Reading a nanobody interface, swap by swap

The starting design is a nanobody of 118 residues, modelled against a TonB family protein from Alcaligenaceae. All structures and outcomes here are computed rather than measured, so experiments could disagree.

Target sequence: MFVVRCLRWVGGLIAVLGFCGAAAAMQAEAKFSFDLARMSLHEALQKYSSLTGRSVIYDSGQMRGRYSSALQGQYTLDDALDLLIAGSGMEISYATARAVSLIMAPSAQSGRFAIAPSTASRPARQRYYGRLQAKLRRMLCADPALEAGAYRLVLQFRITPTPPSVDLLHVIASGRPELEPMILAALHGQPLEAPPPGFGQPVTLLIPARSGQQEGGCAP

Starting nanobody: EVQLVESGGGLVQPGGSLRLSCTASGMTSPLRGMGWYRQAPGNQRELAATIFSKGPTYYADSVKGRFTISRDKNTVYLQMNSLKPEDTAVYYCHLRLRDDDGYYANYWGQGTQVTVSS

The predicted pose of the binder on its target:
């Protein structure tokens, strides 16, 4: 006899405790304690990352002369980071539970810059992101000099409309800035599949580093 | 289409008060935060105050203790007390959205003029 279901209480013992798949979402709501003074933004982000385990990815050249807000209290990952970087001139462009990328806030003199959310359906967006990530990973893995998978990689770019290709590419290779021009040369102008209608841009892709015990990110 | 409608600007003497309001509509993603940027002539746009969707607030040092931000659903308010000539600027309503995939978007209103004349 085989019964696998999550069961808390049912009159009489009818079922065995089964798998309950709701627990993973609760970590996004967890609060962390912070006691950080105002400091250089680079230092503040390193302390945030160390405290939370969340990776923060940014162009190190954009950190000069930027300072954090002081942060005391209990906050979620997202609230803490938003408060910490508020007023620094940086803002979040993309975030997951494990990682976040920062960009410079648009200049008021630029006027109308916005990152528009996608109007494409969630399944269409996720299917396209999957194909896009697979294609870009294959292209990076085709050149062993890029050492794909050995570092965290953030790619931010636009997709041209006709024909679809990589445009306005910004590359952040964490701890390997000498590889960024090579990655740019490998990916800029590369043809892409057309995105679904209403697909949000610019596109941000995070390619995490493989663990230290695993051979490079290009292995099956 | 996302739209932001600001109101409440105007001319006031130093030490006076104004209350700005902004209503957001047409959002296709959950609200992450609402707030106010300001821009004085010849300067870059700066963040003055923001309130995040779960309630935390931020204030720039230049306005802390004088300005109070609050939000009711899709409307954000900025109570500006003890106004100074250096508060003279165009005030832009700011909206942050975050979709289920983790992408952020930012929108600004057309702005409302605040003038503090000595």
């Amino acid at each position: 006899m085989f019964v696998v279901r999550c069961l808390r209480w049912v009159g009489g013992l009818i079922a065995v405790l089964g798998f309950c798949g709701a627990a993973a979402a609760m970590q996004a709501e967890a609060k962390f304690s912070f006691d950080l003074a105002r400091m250089s933004l680079h230092e503040a982000l390193q302390k945030y990352s160390s405290l939370t385990g969340r990776s923060v990815i940014y162009d190190s050249g954009q950190m000069r002369g930027r300072y954090s807000s002081a942060l005391q209290g209990q906050y979620t990952l997202d609230d803490a980071l938003d408060l910490l970087i508020a007023g620094s001139g940086m803002e979040i462009s993309y975030a997951t539970a494990r990682a976040v990328s920062l960009i410079m806030a648009p200049s008021a003199q630029s006027g109308r810059f916005a990152i528009a959310p996608s109007t494409a359906s969630r399944p269409a967006r996720q299917r396209y992101y999957g194909r896009l990530q697979a294609k870009l990973r294959r292209m990076l893995c085709a050149d062993p000099a890029l050492e794909a998978g050995a570092y965290r990689l953030v790619l931010q770019f636009r997709i041209t409309p006709t024909p679809p290709s990589v445009d306005l590419l910004h590359v952040i290779a964490s701890g390997r800035p000498e590889l960024e021009p090579m990655i740019l040369a490998a990916l800029h102008g590369q043809p892409l599949e057309a995105p679904p209608p209403g697909f949000g841009q610019p596109v941000t892709l995070l390619i995490p580093a493989r663990s230290g015990q695993q051979e490079g990110g290009c292995a099956p | 289409e996302v739209q932001l409608v600001e109101s409440g600007g105007g001319l006031v003497q130093p030490g006076g008060s104004l209350r700005l309001s902004c209503t957001a509509s047409g959002m296709t993603s959950p609200l992450r935060g609402m707030g106010w940027y300001r821009q004085a002539p010849g300067n870059q746009r700066e963040l003055a105050a923001t309130i995040f969707s779960k309630g935390p607030t931020y204030y720039a040092d230049s306005v802390k203790g004088r300005f109070t931000i609050s939000r009711d659903k899709n409307t954000v308010y900025l109570q500006m007390n003890s106004l100074k000539p250096e508060d003279t600027a165009v005030y832009y309503c700011h909206l942050r959205l975050r979709d289920d995939d983790g992408y952020y978007a930012n929108y600004w209103g057309q702005g409302t003029q605040v003038t503090v004349s000595s």

Numbering runs sequentially along each chain, not by an antibody scheme. The binder's Arg32, Arg96 and Arg98 form salt bridges with an acidic target helix carrying Asp78, Asp79 and Asp82, while CDR2 rests against Leu83 and its neighbours. In CDR3, Gly102 and Tyr104 pair backbone to backbone with the target strand from Glu91 to Ala95, and Asp100 and Asp101 reach the target's Arg122 and Arg125.

Every swap is in the binder. Each mutant is compared with the parent, the best design up to that point.

1. Pro56 packs on the target's Tyr75 and Asp79, and Tyr104 lies along its Ile92 and Ser93. If you swap proline 56 to tyrosine and tyrosine 104 to proline, what do you anticipate? A decline in predicted binding. The binder shifts and Tyr56 adds contact with target Leu83, but Pro104 loses the backbone hydrogen bond to Ser93. Proline has no amide hydrogen, so it probably suits strand pairing poorly.

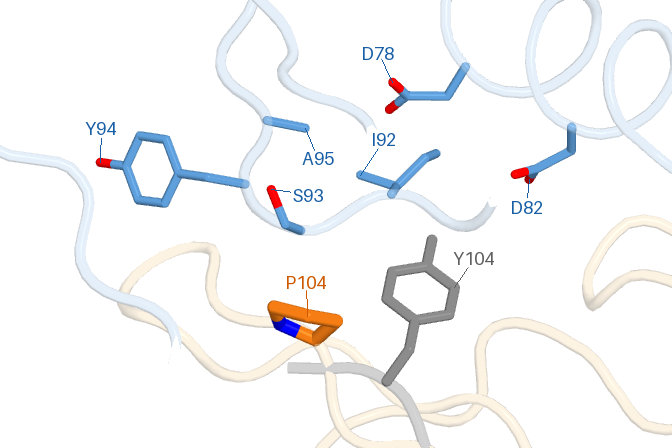
Tyrosine 104 to proline beside target Ile92, Ser93 and Tyr94, with the old side chain gray, the new one orange and the target blue. These views use one predicted model apiece and draw its polar contacts as dashes; only those that persist from model to model count as bonds in the text.

2. Phe52 sits on the target's Asp82 and Leu83, and Ala105 on its Ala116 and Pro117. Are phenylalanine 52 to tyrosine and alanine 105 to serine bad news? No, the prediction is good news, and this mutant becomes the parent. In a shifted pose, Tyr52 keeps its packing and hydrogen-bonds to the Asp82 backbone, while Ser105 only grazes target Gln126. The added bond may help, though neither swap is tested alone.

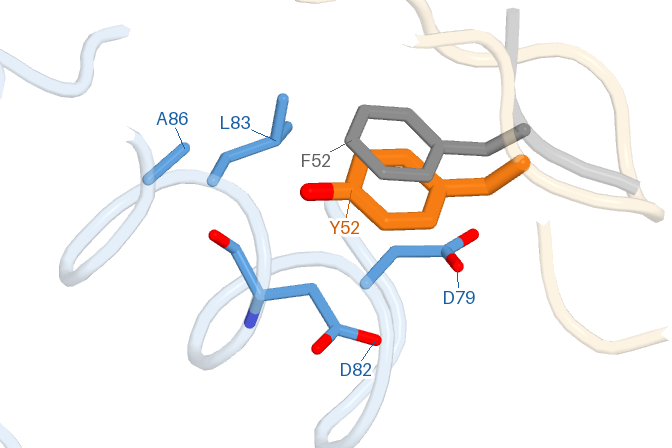
Phenylalanine 52 to tyrosine near target Asp82 and Leu83.

3. Tyr103 now rests on the target's Tyr94, Gln126 and Arg127. With tyrosine 52 to phenylalanine, at the Asp82 contact, and tyrosine 103 to leucine, should binding hold, rise or fall? It is expected to fall. The binder moves, Phe52 cannot make the hydrogen bond, and Leu103 merely brushes target Ser93 and Tyr94. Leucine may be a poor substitute for a broad ring.

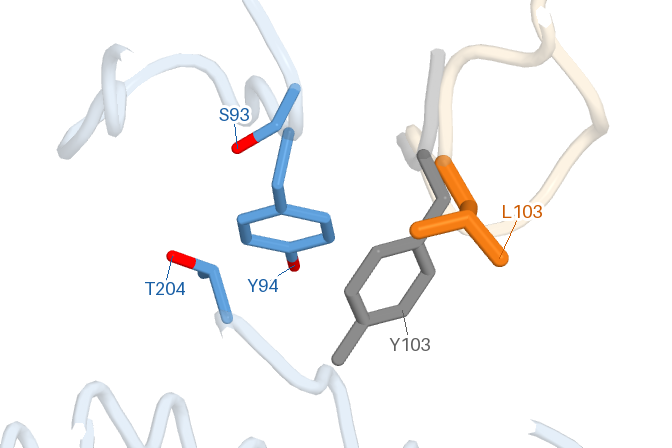
Tyrosine 103 to leucine near target Ser93 and Tyr94, with the old binder laid onto the new pose.

4. Tyr58 packs on the target's Ala86, and Tyr103 on its Tyr94, Gln126 and Arg127. Do tyrosine 58 to histidine and tyrosine 103 to lysine give better affinity than the parent's? No, predicted affinity is far poorer. His58 packs on target Leu83 instead, and Lys103 leaves Tyr94 and puts a positive charge near Arg127. Repulsion plausibly contributes, and the binder's Arg32 and Tyr52 also lose hydrogen bonds to the helix.

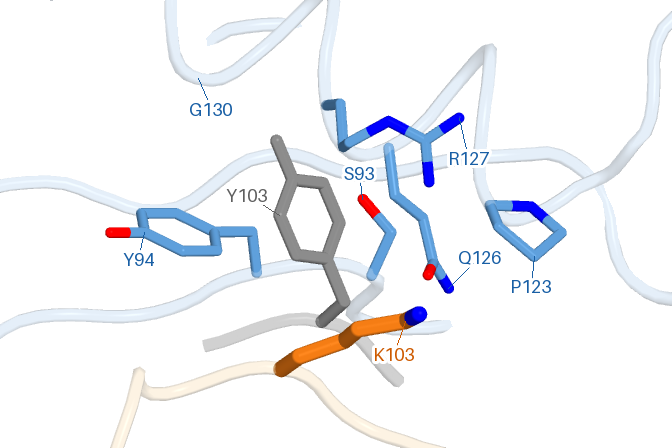
Tyrosine 103 to lysine near target Tyr94, Gln126 and Arg127.

5. Arg32 bridges the target's Asp79 and Asp82 and bonds to its Asp78 backbone, while Tyr103 lies against its Arg127. Do arginine 32 to histidine and tyrosine 103 to glutamate bring a gain in affinity? No, they reduce it in the model. The pose changes and Glu103 forms a salt bridge with Arg127, but His32 contacts only Asp82. The new charge pair apparently cannot repay losing both the arginine and the aromatic ring.

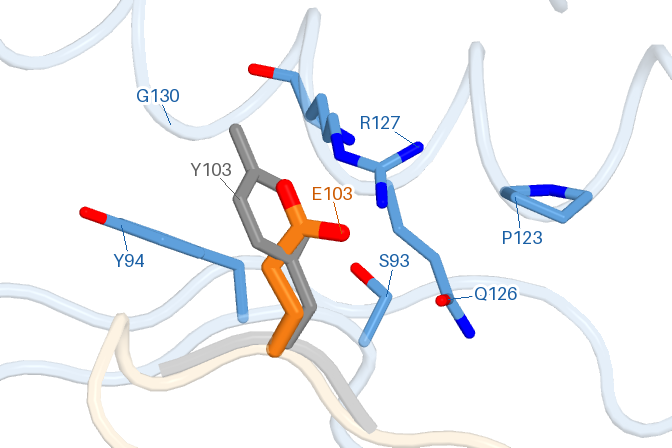
Tyrosine 103 to glutamate near target Tyr94, Gln126 and Arg127.

6. Tyr52 holds the target's Asp82 and Leu83, and Gly102 pairs with its Ala95 backbone. What would you expect from tyrosine 52 to alanine with glycine 102 to leucine? A steep decline in predicted binding. No reliable pose emerges, so new contacts cannot be read. Leucine might crowd the strand, and alanine gives up a ring's worth of packing.

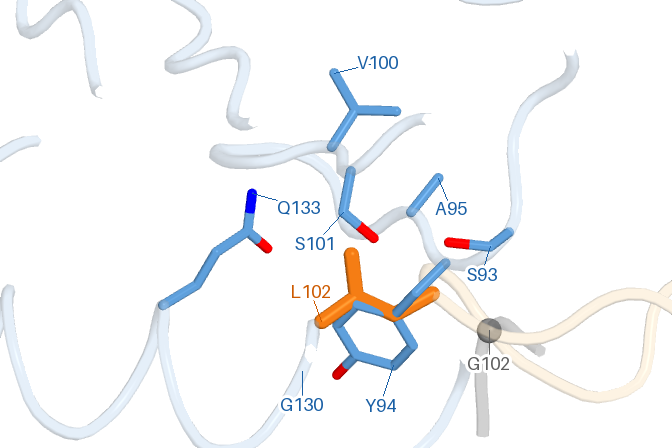
Glycine 102 to leucine near target Tyr94 and Ala95, with the mutant laid onto the parent's pose.

7. Pro56 touches the target's Asp79, and Asn106 hydrogen-bonds to its Glu91. Will proline 56 to valine and asparagine 106 to proline hurt? No, they are predicted to help, giving a new parent. Val56 extends to target Leu83. Pro106 hardly meets Glu91, but the binder's His94 now bonds to it. Tyr103 regains a hydrogen bond to target Tyr129, while Tyr52 loses its bond to Asp82. Added nonpolar packing and a stiffer loop may both contribute.

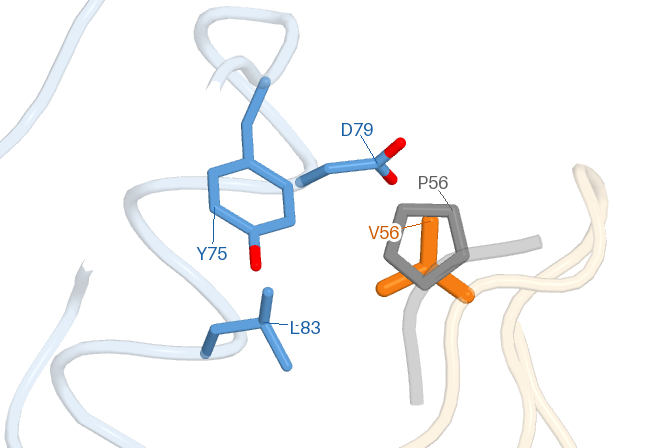
Proline 56 to valine near target Tyr75, Asp79 and Leu83.

8. Pro30 has no lasting target contact, whereas Arg96 bridges the target's Asp82 and Glu91. Do proline 30 to glycine and arginine 96 to glutamine keep, gain or lose binding? The model expects a loss. Gly30 stays clear of the target, and Gln96 trades the salt bridges for a hydrogen bond to the target's Ile92 backbone. Binder Asp101 also loses its bridge to target Arg125. This acidic site probably prefers a positive partner.

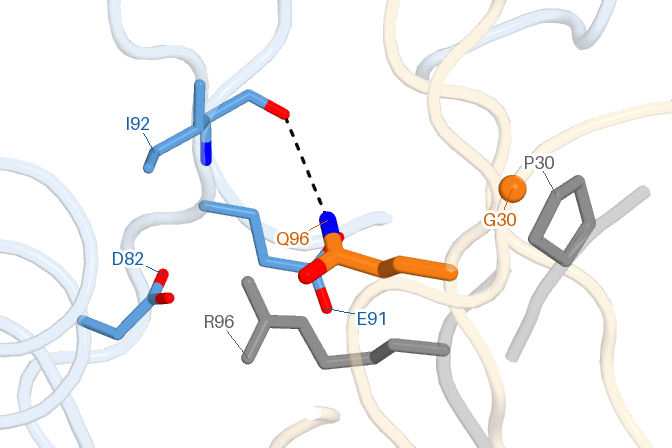
Arginine 96 to glutamine and proline 30 to glycine, with target Asp82, Glu91 and Ile92.

9. Lys54 forms a salt bridge with the target's Glu29. Does lysine 54 to serine, with proline 30 to glycine again away from the target, beat the parent? No, predicted affinity is about equal, and the parent stays. Ser54 hydrogen-bonds to target Asp79 instead, and Tyr103 loses its bond to target Tyr129. The Glu29 bridge seems replaceable, and this result points to Gln96 as the likelier cause of the previous decline.

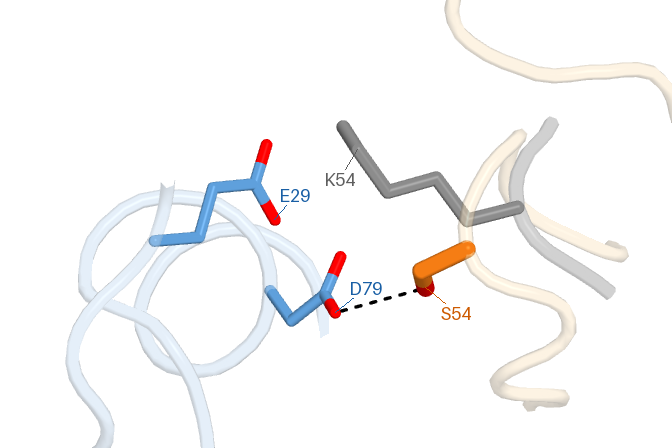
Lysine 54 to serine, with target Glu29 and Asp79.

10. Tyr52 packs on the target's Asp82, while Tyr103 packs on its Tyr94 and Gly200 and bonds to its Tyr129 and Pro202 backbone. Do tyrosine 52 to phenylalanine and tyrosine 103 to phenylalanine raise affinity? No, computed affinity drops. Phe52 packs as before, and Phe103 lies on target Tyr94, Arg125 and Tyr129 without hydrogen bonds. The missing hydroxyl at 103 is the likelier cost.

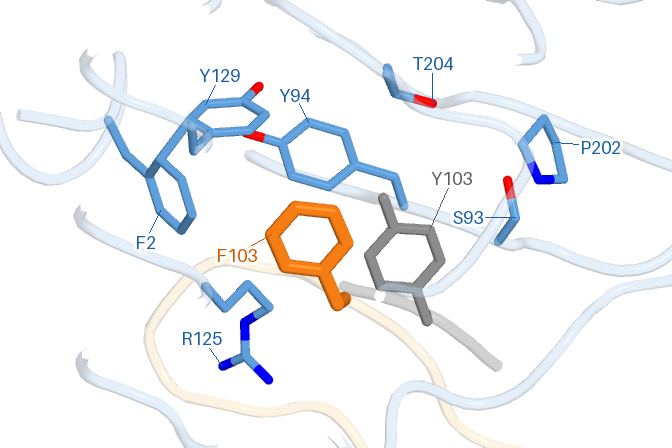
Tyrosine 103 to phenylalanine among target Tyr94, Arg125, Tyr129 and Pro202.

11. Thr57 skims the target's Leu83, and Tyr58 rests on its Ala86. What follows from threonine 57 to tryptophan and tyrosine 58 to methionine? A decline in predicted binding. Trp57 still only skims Leu83, while Met58 packs on both residues. The binder's Arg32, His94 and Tyr103 lose hydrogen bonds, so the swaps may disturb the wider fit, though the local contacts don't show how.

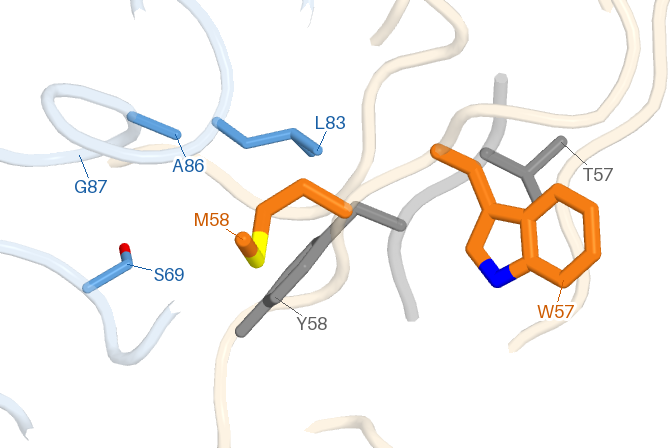
Tyrosine 58 to methionine and threonine 57 to tryptophan near target Leu83 and Ala86.

12. Asp100 bridges the target's Arg122, and Tyr104 lies along its Ile92 and Ser93. Are aspartate 100 to serine and tyrosine 104 to asparagine bad news? Yes, predicted binding is far weaker. Ser100 scarcely reaches Arg122, although Asn104 keeps the strand pairing and adds a bond to the Ile92 backbone. That bond presumably cannot replace a salt bridge and an aromatic surface together.

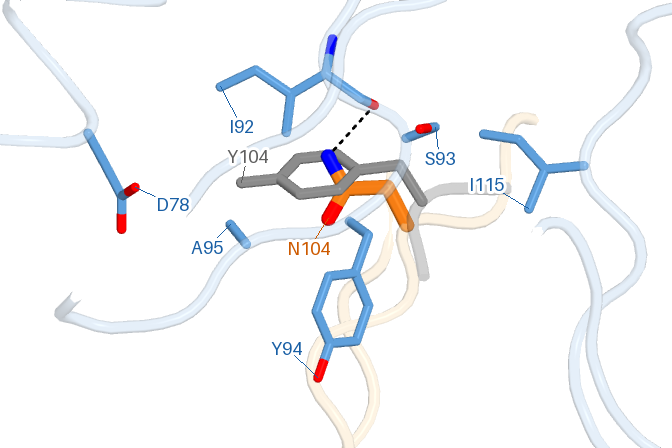
Tyrosine 104 to asparagine beside target Ile92, Ser93 and Tyr94.

13. Arg96 pairs with the target's Asp82 and Glu91, and Tyr103 reaches its Tyr129 and Pro202. Is a mutant with arginine 96 to valine and tyrosine 103 to threonine likely to keep, gain or lose binding? It is predicted to lose binding. The binder shifts, Val96 finds no stable partner, and Thr103 just grazes target Ser93 and Tyr94. Both side chains look too short for these sites.

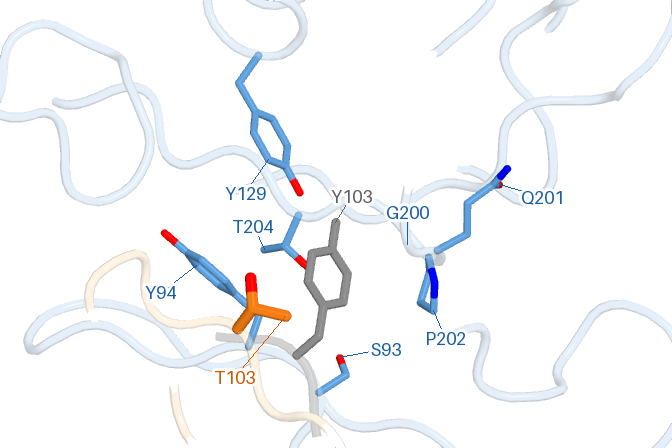
Tyrosine 103 to threonine, with target Ser93, Tyr94, Tyr129 and Pro202.

14. Tyr52 rests on the target's Asp82, and Tyr103 spans its Tyr94 and Tyr129. Do tyrosine 52 to phenylalanine and tyrosine 103 to threonine improve on the parent? No, modelled affinity is much poorer. Phe52 packs on target Asp82 and Leu83, but Thr103 makes only glancing contacts. Mutant 10 differs only in having Phe103 and loses less, which suggests the ring itself matters.

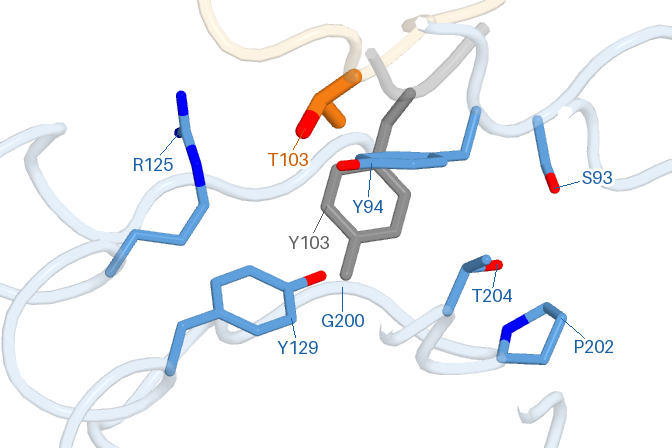
Tyrosine 103 to threonine, with target Tyr94, Arg125 and Tyr129.

15. Tyr52 packs on the target's Asp82, and Gly102 bonds to its Ala95 backbone. Do tyrosine 52 to histidine and glycine 102 to methionine increase affinity? No, predicted affinity falls sharply, and the binder cannot be placed with confidence. As in mutant 6, position 102 may lack room for a bulky side chain, but both mutants also change Tyr52.

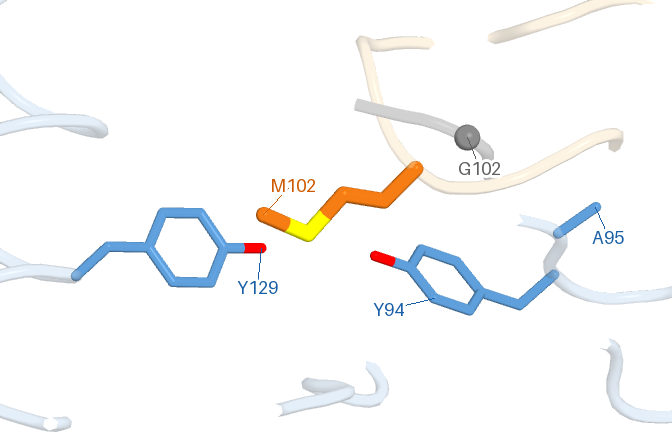
Glycine 102 to methionine near target Tyr94, Ala95 and Tyr129, with the mutant laid onto the parent's pose.

16. Asp101 bridges the target's Arg125, and Ser105 lightly touches its Pro117. What do you anticipate from aspartate 101 to leucine and serine 105 to valine? A large decline in predicted binding, with no trustworthy pose to inspect. Leucine cannot pair with arginine's charge, which is a plausible cause, though the valine may share responsibility.

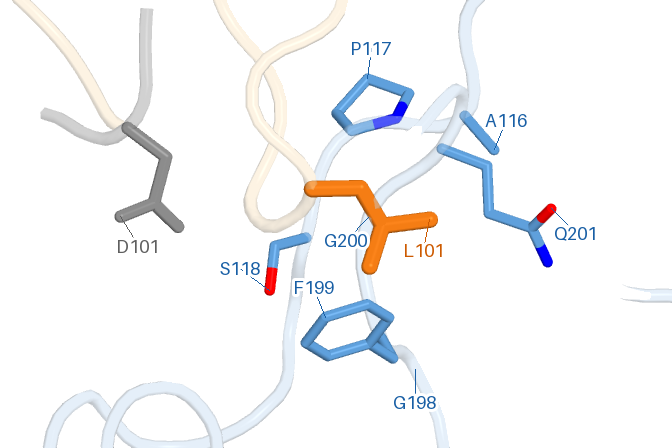
Aspartate 101 to leucine near target Pro117, Phe199 and Gly200, with the mutant laid onto the parent's pose.

17. Gly33 makes no regular target contact, and Lys54 bridges the target's Glu29. Are glycine 33 to serine and lysine 54 to serine harmful? No, predicted binding improves, and the mutant replaces the parent. Ser54 again bonds to target Asp79, while Ser33 stays out of contact. Since Ser54 with Gly30 was neutral, Ser33 may help by steadying its loop, but the contacts alone don't explain the gain.

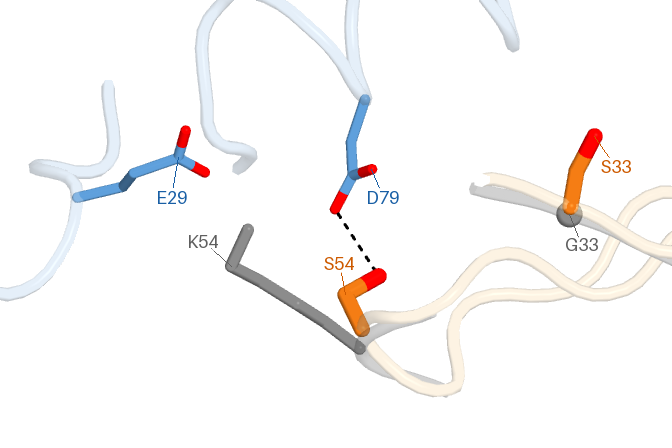
Lysine 54 to serine and glycine 33 to serine, with target Glu29 and Asp79.

This last mutant is the best overall. It carries Ser33, Tyr52, Ser54, Val56, Ser105 and Pro106, has a confidently modelled interface, and is predicted to bind far better than the start.

Final nanobody: EVQLVESGGGLVQPGGSLRLSCTASGMTSPLRSMGWYRQAPGNQRELAATIYSSGVTYYADSVKGRFTISRDKNTVYLQMNSLKPEDTAVYYCHLRLRDDDGYYSPYWGQGTQVTVSS

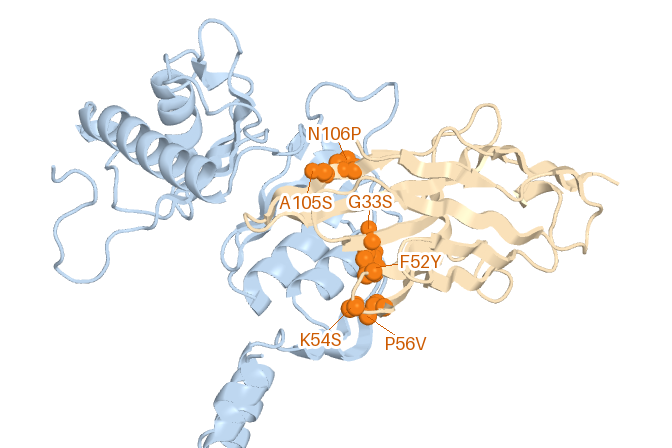
The final complex, with the target pale blue, the binder pale orange and side chains that differ from the start as orange spheres.

Because the swaps come in pairs, lessons about single positions remain inferences. The predictions favor matching charges: binder arginines at 32, 96 and 98 facing the target's acidic helix, and aspartates at 100 and 101 facing its Arg122 and Arg125. Along the target strand, they favor glycine at 102 and tyrosine at 104 with backbone pairing intact, and between them a tyrosine at 103 whose ring and hydroxyl engage target Tyr94 and Tyr129.

Around target Asp79, Leu83 and Ala86, the favored binder has tyrosines at 52 and 58, a small polar serine at 54 and a compact valine at 56. The predictions argue against neutralizing the arginines at 32 and 96 or either aspartate, adding bulk at 102, putting proline at 104, or replacing Tyr103, particularly with a short or positive side chain.